Tuning a minibinder against a thermonuclease family protein

The target is a thermonuclease family protein from Roseobacteraceae, possibly a single domain of it: MIAVDGDTIDHGDDRYRLVGFDAPETFRAQCDAEKALGLRAKDRLREIIQTNGQVELEINPEMDRYGRLLATARVSGKEVGSILISEGLARPYAGGKRGSWCG

The starting design is a 65-residue minibinder: QRERPLSPRDARLVLRAARRELRTRGEPDATLVRAVRTADGIADVEYRDRRGRKHVFTYPLAQLQ

Folding the sequences together gives this model.
């Protein structure tokens, strides 16, 4: 599994959007603060995946309305979104309008 | 990079761990789809649950007992 950014991973030939949280953008960041935090979130996700024993992807059977594959990722039974949120690297997200990271 | 079969010992360990997690998720009847060893020494295990969701588990084989 490979971190693409703080809320997106590649596994096999597929790219998965991790549901339940929103991480700051890196490539499409709208300010330097967002890009810096987004790079930290990506690095942290990579570290979590590489240093934990068991990693699980629970993959939704259907894509979302935008054609994205959706999954929940867990490490040793804990959702990775919860870890990133607790460290200030992500926010809870259930759909709708995304909040700005450029404060 | 070629996928290879898991040894009987490694398969027993990783499948037991994966089924424990599936029971915790309320999916005790999930069906094994595949279990392989990657070239990087990772077990890659996939189950399909009764709702049609896939559950992919990865285990670093160097970290098994």
């Amino acid at each position: 599994m490979i971190a693409v950014d703080g809320d997106t991973i590649d596994h096999g030939d597929d790219r998965y959007r991790l549901v339940g949280f929103d991480a700051p953008e890196t490539f499409r960041a709208q300010c330097d603060a967002e890009k810096a935090l987004g790079l930290r979130a990506k690095d942290r996700l990579r570290e979590i995946i590489q240093t934990n024993g068991q990693v699980e992807l629970e993959i939704n059977p259907e894509m979302d309305r935008y054609g994205r594959l959706l999954a929940t990722a867990r490490v040793s039974g804990k959702e990775v979104g919860s870890i990133l949120i607790s460290e200030g690297l992500a926010r809870p997200y259930a759909g709708g309008k995304r909040g700005s990271w450029c404060g | 990079q070629r996928e290879r079969p898991l040894s009987p010992r490694d398969a027993r360990l990783v499948l037991r761990a994966a089924r424990r997690e599936l029971r915790t998720r309320g999916e005790p009847d999930a069906t094994l789809v595949r279990a392989v060893r990657t070239a990087d020494g990772i077990a890659d295990v996939e189950y399909r649950d009764r709702r049609g969701r896939k559950h992919v588990f990865t285990y670093p084989l160097a970290q098994l007992q």

The site centers on the target strand from Q54 to I59. The binder's third strand lies alongside it, with binder K54, V56 and T58 forming backbone hydrogen bonds to target I59, L57 and V55. Nearby on the target are H11, the acidic E56 and E58, and the basic R74.

All structures and binding outcomes here are computed, not measured. Each step mutates the template, meaning the best design so far, and is compared with it.

With K54->L + V56->R, the binder is predicted to bind far more loosely, and it has no reliable placement on the target. Both positions belong to the paired strand, where K54 lay against target I59 and V56 against target H11. A long, charged arginine may fit the valine's spot poorly, though the leucine could also contribute.

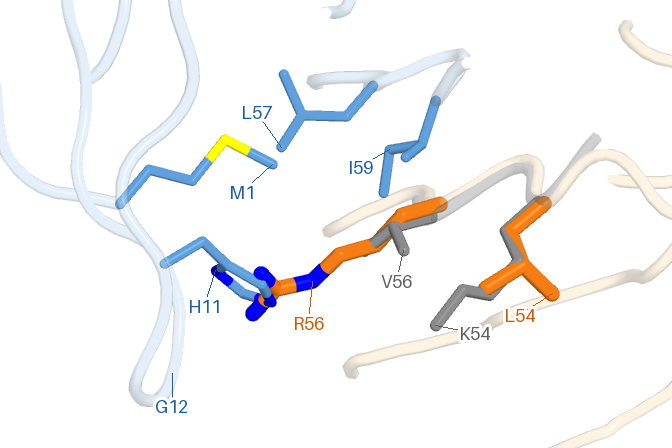
V56->R and K54->L overlaid on the template's pose near target H11, L57 and I59, with old side chains gray, new ones orange and target residues blue. The close-ups each come from a single predicted structure, whose polar contacts are dashed; some don't hold up in repeat predictions, and the text doesn't count them.

The predicted verdict on D44->Q + R51->F + V56->Y + Y59->R is greatly reduced binding, again without a dependable pose. In the template, D44 hydrogen-bonds to target H11, Y59 rests on target Q54, and R51 only grazes target P61. Tyrosine adds considerable bulk at 56, but no single cause can be separated out.

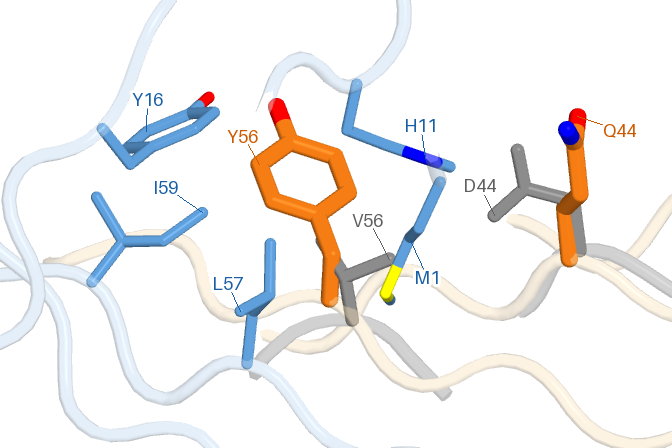
V56->Y and D44->Q overlaid on the template's pose near target H11, Y16 and I59.

D44->K + P60->V sharply weakens predicted affinity and leaves the binding mode uncertain. Lysine reverses the charge of the partner of target H11, while valine replaces a rigid proline that sat against target G53. Either could unsettle the interface.

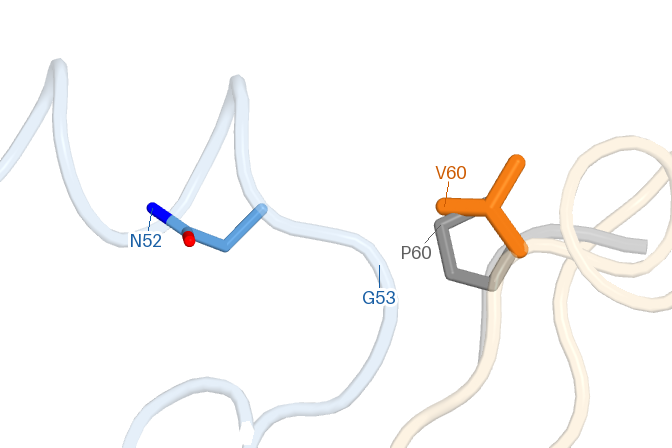
P60->V overlaid on the template's pose beside target N52 and G53.

Following R9->A + L13->A + R25->L + V56->R, modelled binding is greatly reduced, and no trustworthy complex emerges. Binder R9 and L13 had no consistent target contact, but leucine cannot replace the salt bridge from R25 to target E56. Binder position 56 is a recurring suspect, though it has not changed alone.

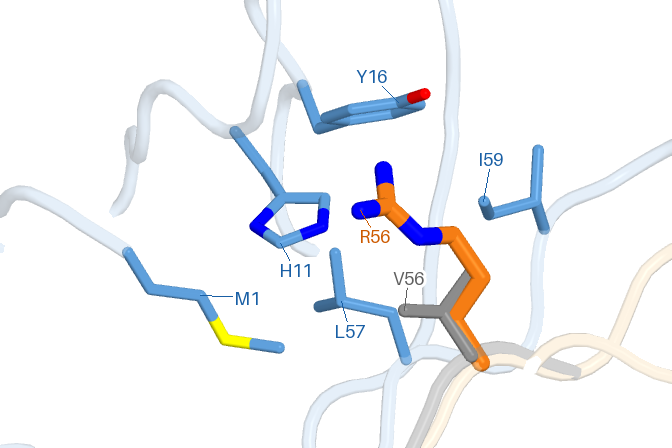
V56->R overlaid on the template's pose near target M1, H11 and I59.

The predicted complex with R25->Q + R53->Q + K54->R + T58->V is about as tight as before, so the template stays. Binder Q25 trades its salt bridge to target E56 for a hydrogen bond, and Q53 gives up a salt bridge to target E58. Binder R54 and V58 preserve the strand pairing, and V58 adds contact with target M1 and H11. Gains and losses may cancel.

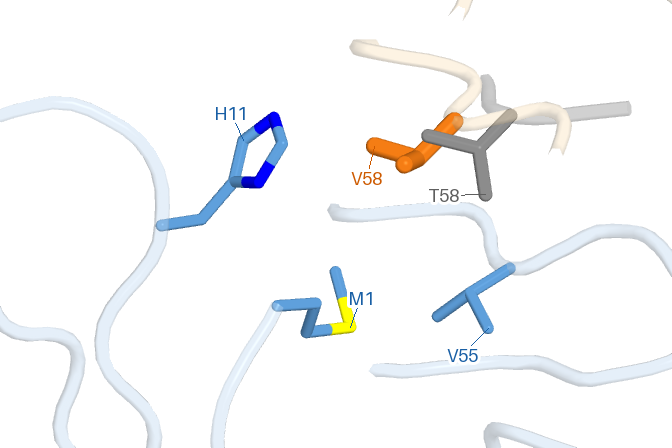
T58->V with target M1, H11 and V55.

When E21->L + Y59->H is introduced, predicted binding is weakened. Leucine removes a negative charge close to target E56, which ought to help, but it hardly reaches the target. Histidine still meets target Q54, with a smaller ring than tyrosine. The contacts do not clearly explain the decline.

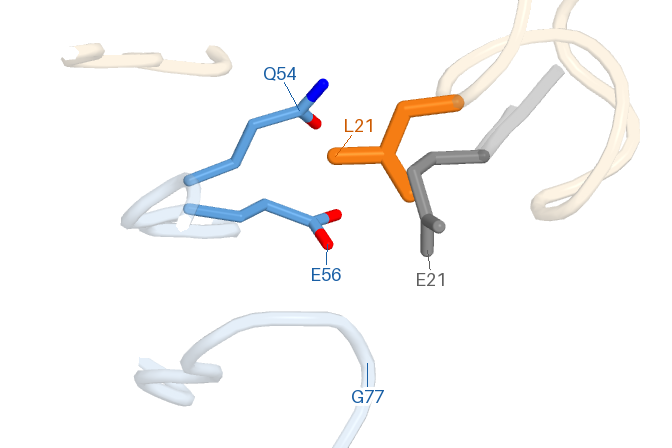
E21->L near target Q54, E56 and G77.

With Q1->G + K54->R, the binder is predicted to bind more tightly, and this becomes the template. Binder position 1 has no lasting target contact either way. Arginine at 54 keeps the lysine's backbone hydrogen bond and packing with target I59, so the contacts offer no explanation for the gain.

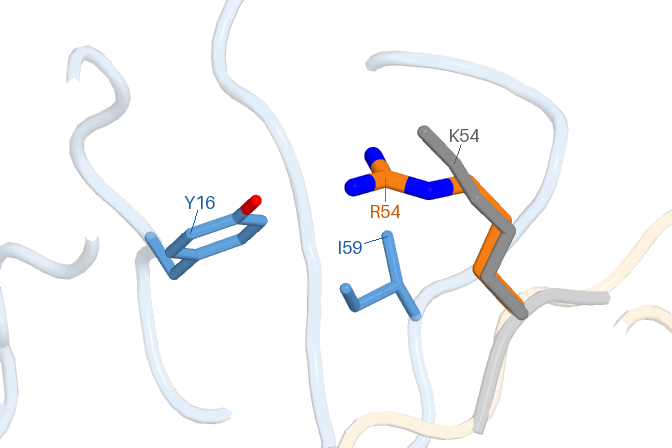
K54->R with target Y16 and I59.

For R51->Q + V56->Q, the computed verdict is much poorer binding, with no convincing pose. Binder R51 only brushed target P61, whereas V56 pairs with target L57. Glutamine is polar and lacks the branching near the backbone that suits valine to a strand, making 56 the likelier cause.

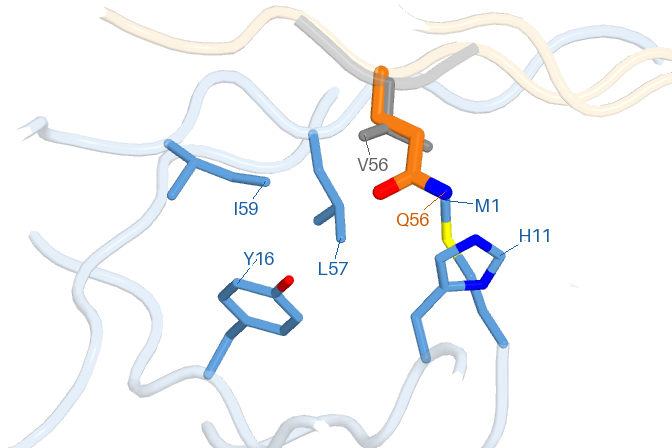
V56->Q overlaid on the template's pose near target H11, L57 and I59.

R54->F + V56->W greatly lowers predicted affinity, and the binder's position becomes uncertain. Two large rings replace neighbors on one face of the strand, opposite target I59 and L57. They may crowd the backbone pairing, which suggests that hydrophobicity alone is not enough here.

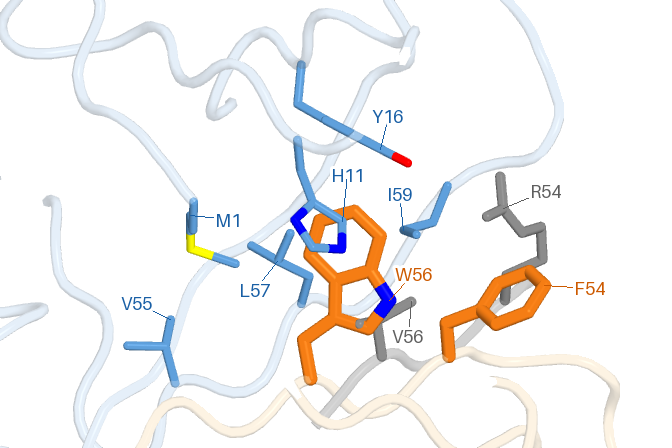
V56->W and R54->F near target H11, Y16, L57 and I59.

After R25->Q + V56->I, predicted binding is enhanced, and both mutations enter the template. Binder R25 bridged to target E56 but also pressed against the like-charged R74, while neutral glutamine hydrogen-bonds to both. Isoleucine keeps valine's branching and its backbone bond to target L57, and nestles against target H11 and I59. Either change could account for the gain.

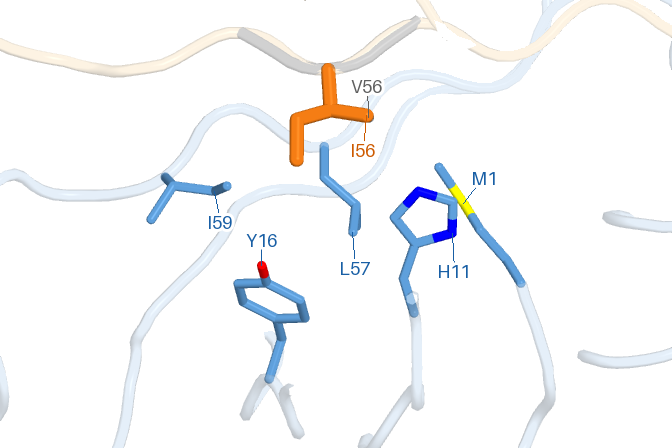
V56->I among target M1, H11, Y16, L57 and I59.

The modelled complex with L13->A + Q25->R + R54->K + Q63->E is far looser. Binder R25 regains the salt bridge to target E56, along with the unfavorable closeness to R74, and binder Y59 loses a hydrogen bond to target Q54. Binder K54 keeps its contacts, A13 has no steady ones, and E63 only skims target G53. The charge at 25 is one plausible contributor.

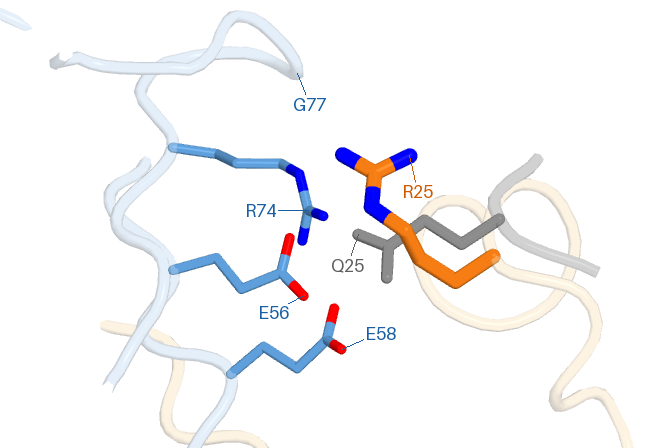
Q25->R with target E56, E58 and R74.

Introducing H55->N + F57->Q weakens predicted binding severely. Asparagine stays against target E58 but loses the histidine's hydrogen bond to E56. Glutamine makes only glancing contact where the phenylalanine covered target Q54 and E56. This face of the binder strand seems to benefit from its rings.

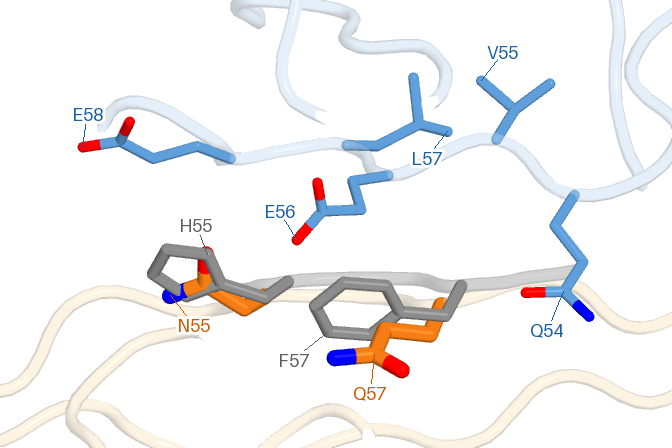
H55->N and F57->Q along target Q54 to E58.

With R2->P + R53->I + T58->V + P60->R, the binder is expected to bind more tightly, and all four carry forward. Binder R60 hydrogen-bonds to the backbone of target I49 and Q50 and adds a backbone bond to G53, which proline, lacking an amide hydrogen, could not donate. Binder V58 adds target H11 to its contact with M1. Binder I53 lies against target E58 and P61, while R51 takes over the salt bridge to E58. Binder P2 makes no steady contact. The extended hydrogen bonding is an attractive explanation, but it is not isolated.

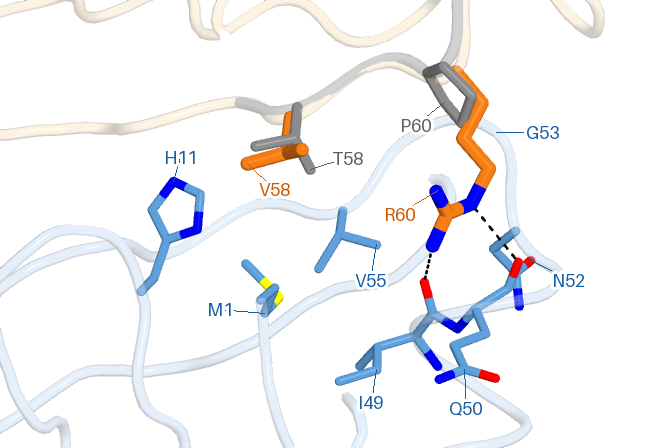
T58->V and P60->R with target M1, H11, I49, Q50 and G53.

The predicted verdict on R54->Y + F57->N + Y59->R + Q63->E is much weaker binding. Binder Y54 keeps its backbone bond to target I59 but loses the packing. Binder R59 and E63 lose hydrogen bonds to target Q54 and G53, respectively. Binder N57 does hydrogen-bond to target Q54 and E56, but that apparently cannot offset these losses and the missing ring.

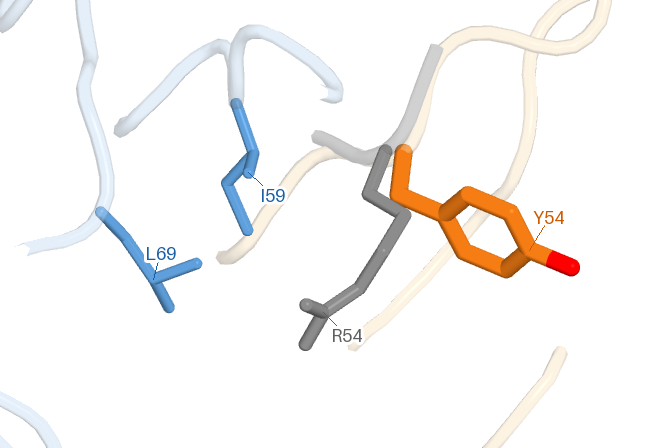
R54->Y near target I59 and L69.

Q25->D + D44->H cuts predicted affinity steeply. Aspartate at 25 gains a salt bridge to target R74 but brings a negative charge close to target E56 and E58. Histidine at 44 loses the hydrogen bond to target H11. Repulsion and the lost bond may both matter.

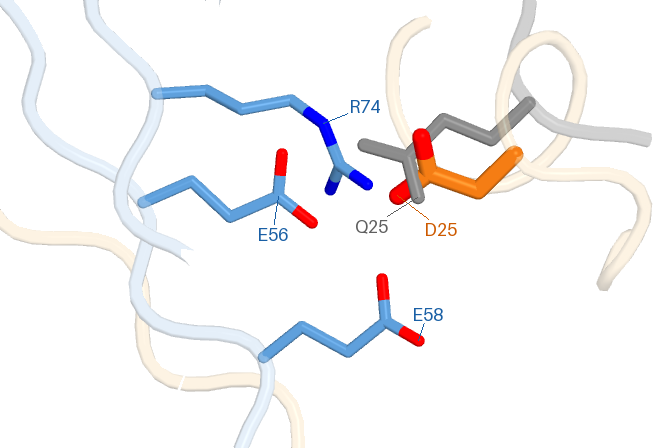
Q25->D with target E56, E58 and R74.

Following F57->L + V58->T, computed binding is greatly reduced. Leucine still contacts target E56 but no longer covers Q54. Threonine keeps the backbone bond to target V55 and hydrogen-bonds to H11, but gives up valine's packing against M1 and H11. Close surface contact seems to be worth more here than the added polar bond.

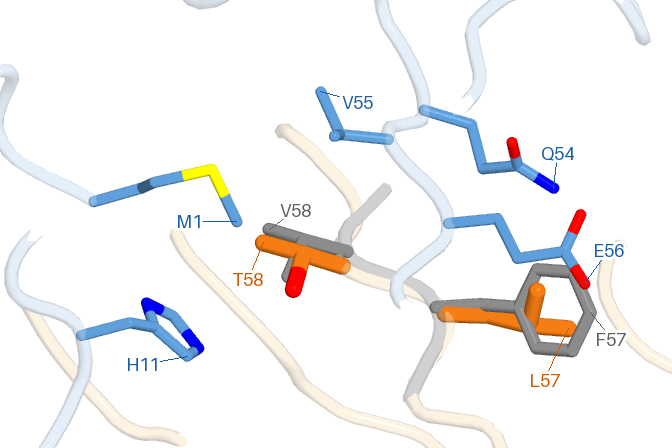
V58->T and F57->L with target M1, H11, Q54 and E56.

The best design overall carries Q1->G + R2->P + R25->Q + R53->I + K54->R + V56->I + T58->V + P60->R. It is predicted to bind far better than the start, with a confidently modelled interface: GPERPLSPRDARLVLRAARRELRTQGEPDATLVRAVRTADGIADVEYRDRRGIRHIFVYRLAQLQ

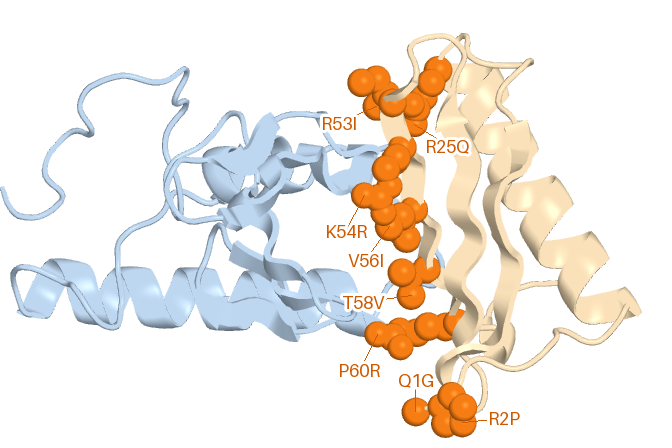
The whole final complex, with the target pale blue, the binder pale orange and side chains that differ from the start as orange spheres.

For this target, the predictions favor a binder strand whose positions 54, 56, 58 and 60 pair with target I59, L57, V55 and G53. They favor compact, branched hydrophobic residues at binder 56 and 58, with isoleucine and valine in the best design, and arginine at 54 and 60. On the strand's other face, they favor keeping H55, F57 and Y59 over target E58, E56 and Q54. Beyond the strand, they favor D44 as a partner for target H11 and a neutral, polar glutamine at 25, between the opposite charges of target E56 and R74.

Designs were predicted to bind worse when they put an aromatic, charged or polar residue at binder 56, replaced D44, F57 or Y59, or swapped Q25 for a charged residue. Since every step combined mutations, these preferences are inferences from recurring patterns.